# Recognition of a DUF2314 domain by a nanobody

A surface that mixes hydrocarbon with charge poses a problem for any binder: covering its nonpolar side chains also strips water from their polar neighbours, which then need new partners. The DUF2314 domain-containing protein from Bacteroidota offered such a site, spread over helices, strands and loops. Model-generated interfaces were scored to predict the effects on binding, so all structures and outcomes here were computed, not measured.

Target sequence: MKYILSILSFILTLSCNTKKIERENEPDIYNVESSDIEMNEAIKKAQKTLDSFEIAIQNNSRVFKFFGLKKRFEENGNIEHIWIGNIINSNGKFYGIVDNLPEKITNVKLGDTVEINKNEISDWMYVKNSKLHGGYTIRLLVKRMSESERQDFEKNSDIKL

Starting nanobody: DVQLVESGGGLVHPGGSLRLSCAASGRTSSIRAVGWFRQAPGKDREFVAAIYWSVDFTYYADSVQGRFTISRDNDKNSVYLQMNSLKPEDTAVYYCAAKLLNLPFTAEESYAYWGRGTQVTVSS

Residues are numbered sequentially along each chain, not by an antibody scheme. All mutations were in the nanobody, and each design was built from and compared with the best so far, called the working design. The starting nanobody could not be placed on the target with confidence.

## Design 1

p.Val55Met + p.Tyr113His was predicted to leave the stability of the complex essentially unchanged. Neither the longer side chain in CDR2 nor the smaller ring in CDR3 produced a reliable pose, so there were no contacts to interpret. Both were dropped.

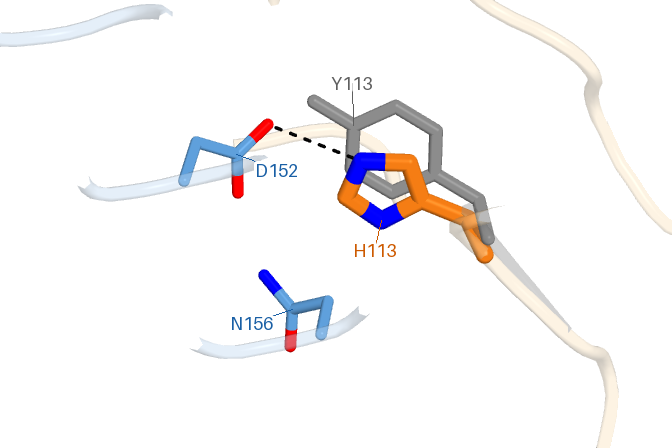
p.Tyr113His near target Asp152 and Asn156, with the old side chain gray, the new one orange and target residues blue. In every panel, a dashed line is a polar contact in that particular model; the text goes by what most predictions agree on, which may be fewer bonds.

## Design 2

p.Phe57Tyr was expected to give a stronger binder. The nanobody now adopted a defined pose, with this CDR2 ring against target Leu101 and Leu110. Tyrosine keeps the aromatic face that suits leucines, and its added hydroxyl may have helped fix the ring beside the polar loop backbone. This became the working design.

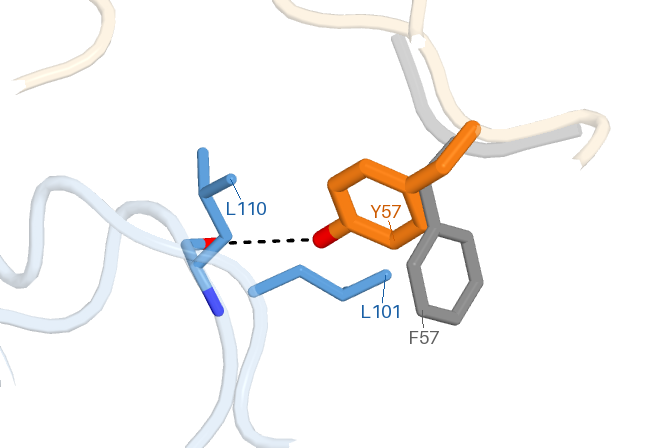
p.Phe57Tyr with target Leu101 and Leu110.

## Design 3

p.Tyr57Phe + p.Thr106Lys was predicted to destabilize the complex greatly. The pose became uncertain. Besides undoing the previous mutation, the pair removed CDR3 Thr106, which had hydrogen-bonded to target Asp99 through both backbone and side chain. Lysine complements aspartate in charge but may not reproduce that close geometry; the reversion alone could also explain the result.

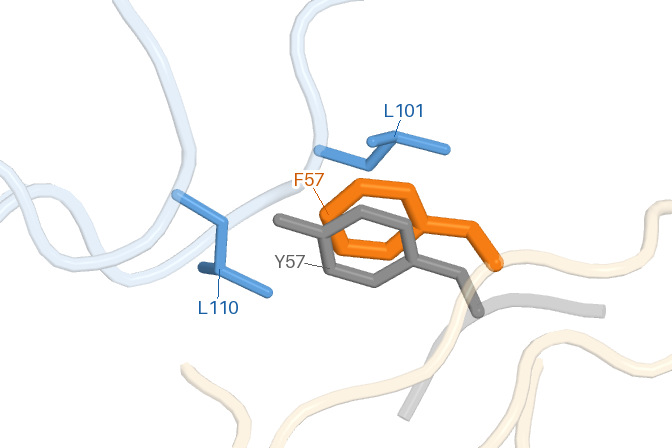
p.Tyr57Phe with target Leu101 and Leu110.

## Design 4

With p.Tyr57Phe + p.Leu103Trp, a much weaker binder was expected. CDR3 Leu103 had rested against target Ile138 while its backbone hydrogen-bonded to target Asn100, and no dependable pose survived the change. The indole may have been too bulky, but every design with Phe57 lacked a reliable pose, so tryptophan could not be singled out.

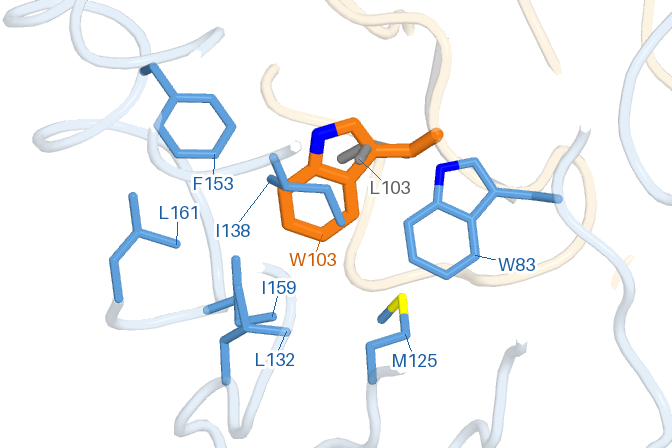
p.Leu103Trp among target residues including Trp83, Met125, Ile138 and Phe153.

## Design 5

p.Ile31Phe made no appreciable difference to predicted stability. Neither side chain at this CDR1 position touched the target consistently. The pose shifted, bringing nanobody Ser30 against target Glu149 and parting nanobody Asp1 from the like-charged target Asp152, but the added ring found no partner and was not kept.

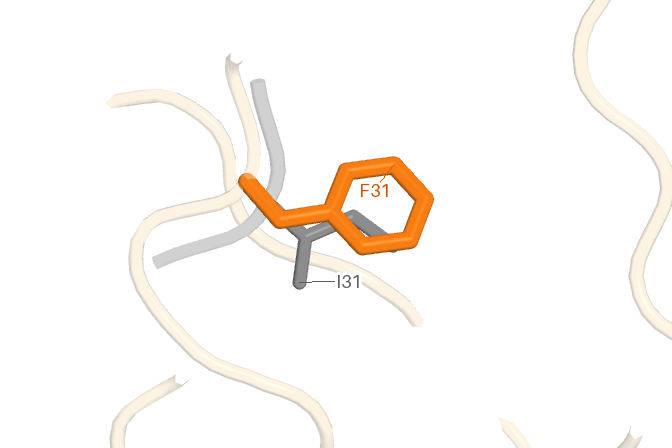
p.Ile31Phe, with no target residue close enough to be drawn.

## Design 6

p.Phe105Val + p.Glu109Ser, both in CDR3, was predicted to stabilize the complex greatly. Valine preserved the phenylalanine's backbone hydrogen bonds to target Asp99 and its packing against target Asp99 and Leu110. Glu109 had lain against target Lys65, Val127 and Ile159, whereas serine touched only Ile159.

The pose shifted: nanobody Asp44 formed a salt bridge with target Lys65, and nanobody Leu100 and Leu101 gained contacts with target Met145 and Leu141, respectively. Smaller side chains, and one less charge beside hydrocarbon, may have let the loop settle better, though neither mutation was tested alone. Both entered the working design.

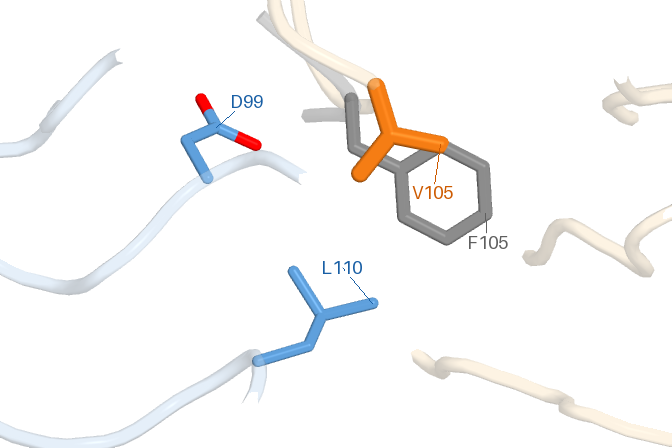
p.Phe105Val with target Asp99 and Leu110.

## Design 7

A far weaker binder was expected from p.Leu101Phe + p.Tyr111Phe. In CDR3, Leu101 had packed against target Leu141 and Met145, while Tyr111 only grazed target Ser157. The variant could not be reliably positioned. A rigid ring may have fitted the helical surface poorly, although the lost hydroxyl could also have mattered.

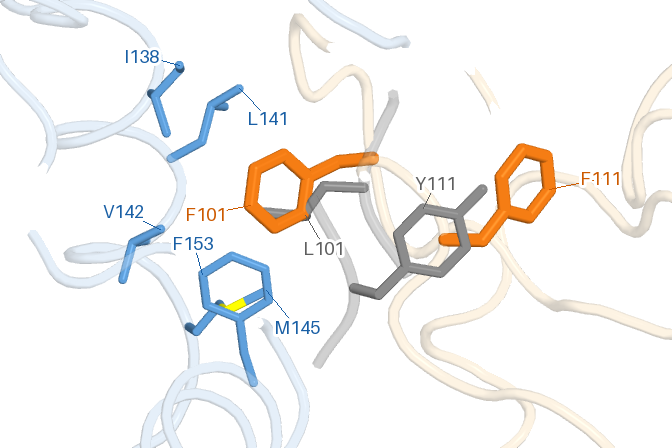
p.Leu101Phe + p.Tyr111Phe, with target Ile138, Leu141, Val142, Met145 and Phe153.

## Design 8

p.Tyr52Arg + p.Ala112Ser was predicted to be strongly destabilizing. CDR2 Tyr52 had hydrogen-bonded to target Asn100 and the backbone of target Leu101. Arginine still touched that leucine but traded these bonds for a salt bridge with target Glu103, while CDR3 Ser112 stayed against target Phe153, as alanine had.

In the shifted pose, nanobody Tyr57 left target Leu110 and nanobody Pro104 left target Phe66. The new ion pair apparently could not offset the lost fit, and a hydroxyl beside an aromatic face may have added to the cost.

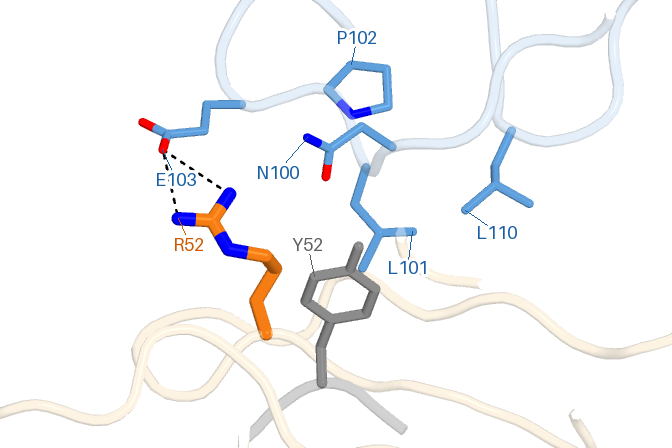
p.Tyr52Arg with target Asn100, Leu101, Pro102, Glu103 and Leu110.

## Design 9

p.Leu101Met was expected to bind about as well as the working design. The flexible methionine kept target Leu141 and Met145 and also reached Val142 and Phe153. However, nanobody Leu100 lost target Met145, and the nanobody's Asp44 salt bridge disappeared. Gains and losses may have cancelled, and leucine was retained.

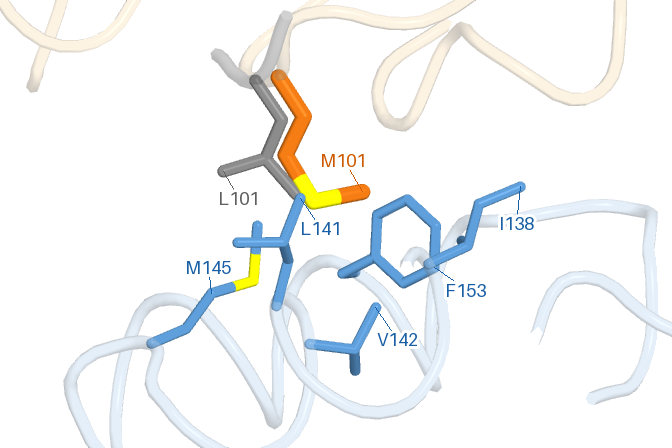
p.Leu101Met with target Ile138, Leu141, Val142, Met145 and Phe153.

## Design 10

For p.Tyr59Asn, the prediction was a much weaker binder. The CDR2 tyrosine had covered target Leu110 and Gly111, but asparagine reached only the leucine. Glycine leaves its backbone open to a flat ring, and a short polar amide was probably a poor replacement for that surface.

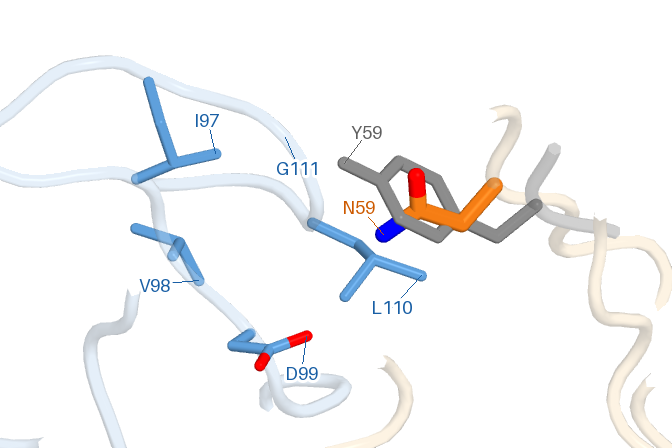
p.Tyr59Asn with target Ile97, Val98, Asp99, Leu110 and Gly111.

## Design 11

p.Pro104Leu + p.Ser109Glu was predicted to destabilize the complex severely. CDR3 Pro104 had nestled against target Phe66, Trp83 and Asp99; leucine lost Phe66. The restored glutamate still touched target Ile159 and gained a backbone hydrogen bond with target Ser157, but the nanobody's Asp44 salt bridge was lost. Proline restrains a loop and sits well on aromatic rings, so its removal was a plausible cause, as was the returning charge.

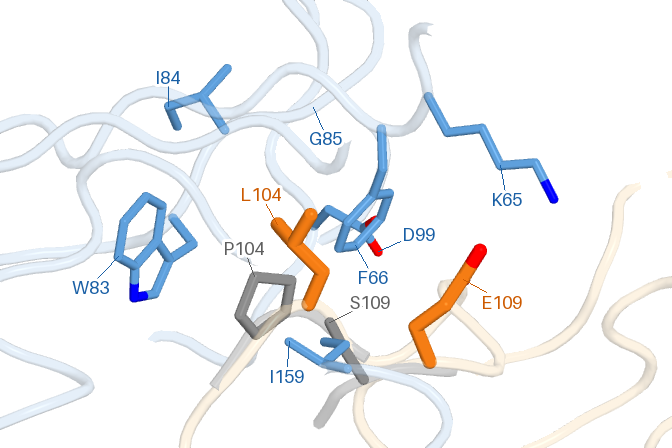
p.Pro104Leu + p.Ser109Glu, with target residues including Lys65, Phe66, Trp83, Asp99 and Ile159.

## Design 12

p.Ser109Lys + p.Ala112Val was expected to yield a far weaker binder. Lysine lay against target Phe66 instead of Ile159, while valine remained on target Phe153. Nanobody Pro104 lost Phe66, and Asp44 again lost its salt bridge. Either enlargement might have crowded CDR3 out of its preferred seat.

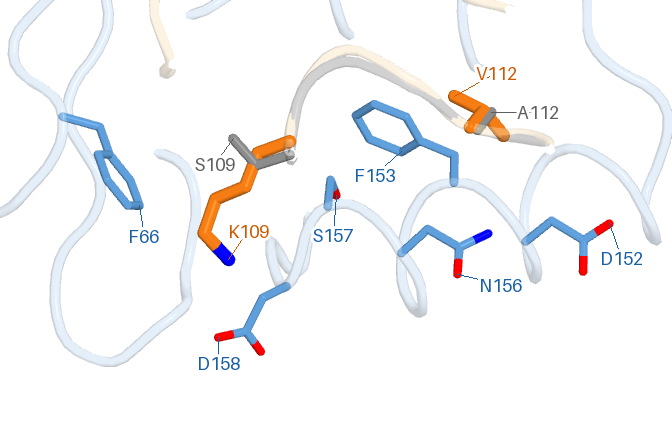
p.Ser109Lys + p.Ala112Val near target Phe66, Phe153 and Asn156, with the old binder laid onto the new pose.

## Design 13

A large predicted destabilization followed p.Leu103His + p.Pro104His. These neighbours had covered target Ile138, Phe66 and Trp83, and with histidines no trustworthy pose emerged. Polar imidazoles probably suited this nonpolar patch poorly, and the loop also lost proline's restraint.

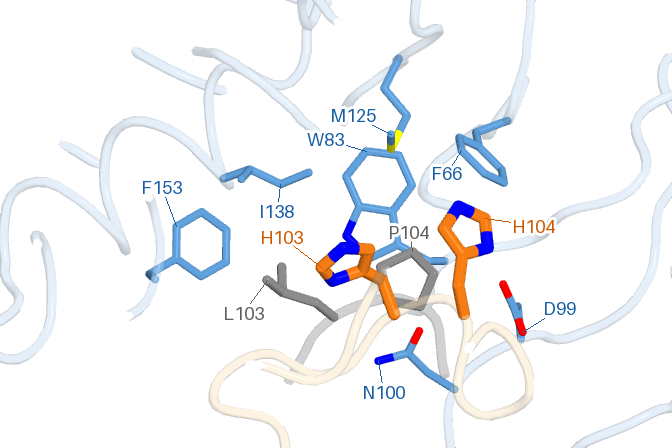
p.Leu103His + p.Pro104His, with target residues including Phe66, Trp83, Asp99 and Ile138.

## Design 14

p.Val55Pro + p.Asn102Asp was predicted to stabilize the complex. In CDR2, proline packed against target Leu101, which valine had only brushed. In CDR3, Asn102 had hydrogen-bonded to target Asn100; aspartate instead made a backbone hydrogen bond with target Trp83, while lying near the like-charged target Glu103.

Nanobody Lys99 now bonded to target Asn100, and nanobody Tyr52 reached target Leu110, although nanobody Val105 lost a hydrogen bond to target Asp99. Better packing and rearranged bonds may have outweighed the repulsion, but the mutations' shares were unresolved. Both were carried forward.

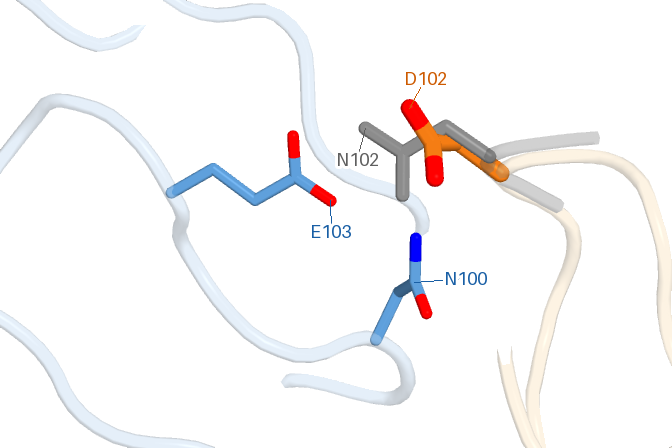
p.Asn102Asp with target Asn100 and Glu103.

## Design 15

p.Leu103Gly was predicted to be roughly neutral. Glycine gave up target Ile138 and only skimmed target Trp83, Asp99 and Asn100. Meanwhile, nanobody Leu101 reached target Val142, nanobody Val105 regained its lost bond, and nanobody Asp102 bonded to Asn100 and escaped target Glu103. Flexibility may have compensated for lost packing. The working design kept leucine.

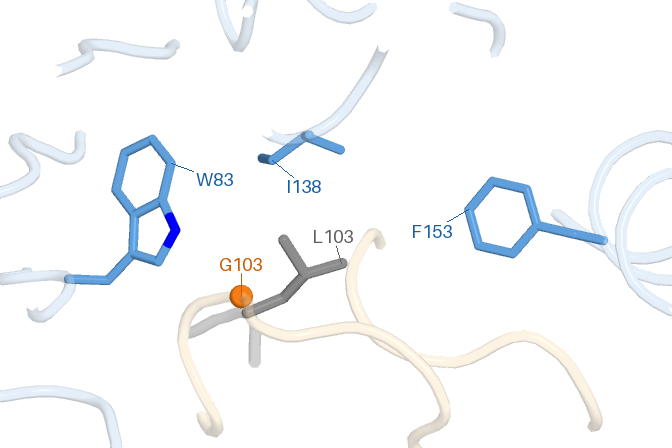
p.Leu103Gly with target Trp83, Ile138 and Phe153.

## Design 16

p.Pro104Asp + p.Val105Phe was expected to produce a much weaker binder. Pro104 had contacted target Phe66, Trp83, Asp99 and Met125, with Val105 bonded to the Asp99 backbone. The variant had no secure pose. Phe105 had been compatible with a pose earlier, which cast suspicion on placing a carboxylate among nonpolar groups and beside target Asp99.

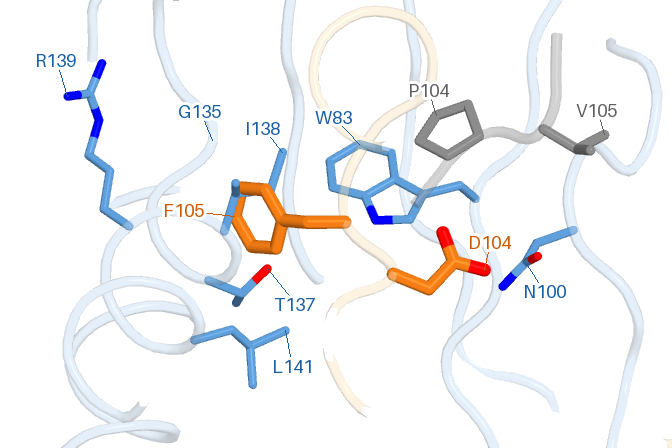
p.Pro104Asp + p.Val105Phe laid onto the earlier design's pose, with target residues including Trp83, Asn100 and Ile138.

## The resulting complex

Design 14 was the best overall, carrying p.Val55Pro + p.Phe57Tyr + p.Asn102Asp + p.Phe105Val + p.Glu109Ser. It had a confidently modelled interface and was expected to be a far stronger binder than the starting nanobody.

Final sequence: DVQLVESGGGLVHPGGSLRLSCAASGRTSSIRAVGWFRQAPGKDREFVAAIYWSPDYTYYADSVQGRFTISRDNDKNSVYLQMNSLKPEDTAVYYCAAKLLDLPVTAESSYAYWGRGTQVTVSS

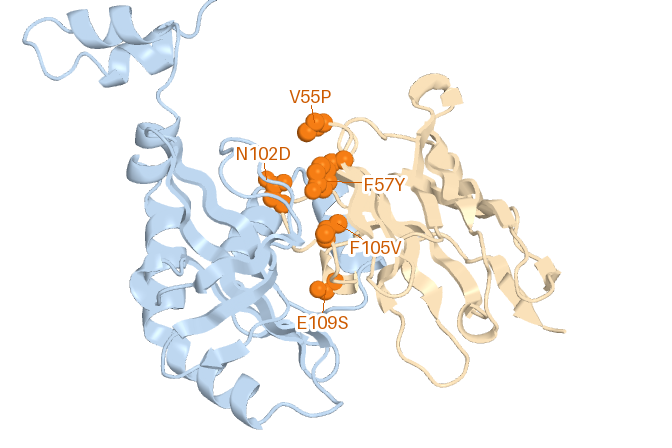
The whole final complex, with the target pale blue, the nanobody pale orange and side chains differing from the start as orange spheres.

## What the target wants from a binder

The predictions favored a tyrosine-rich CDR2, with Tyr52, Tyr57 and Tyr59 covering the target loops around Leu101 and Leu110. Single mutations supported Tyr57 and Tyr59, and in the final model Tyr57 also hydrogen-bonded to the target's Leu110 backbone.

In CDR3, they favored Pro104 against target Phe66 and Trp83, with Val105 and Thr106 hydrogen-bonding to target Asp99. Leucine or methionine at nanobody position 101 suited the helix bearing target Met145, while position 103 tolerated glycine. Small residues were preferred at nanobody positions 109 and 112, on evidence from paired mutations only. The final model added salt bridges from nanobody Arg32 and Arg45 to target Glu103 and Asp158, respectively, which no mutation tested.

The predictions argued against giving up the CDR2 tyrosines or Pro104, and against adding bulk or charge where CDR3 met nonpolar surface. A new salt bridge or broader packing did not by itself ensure stronger predicted binding.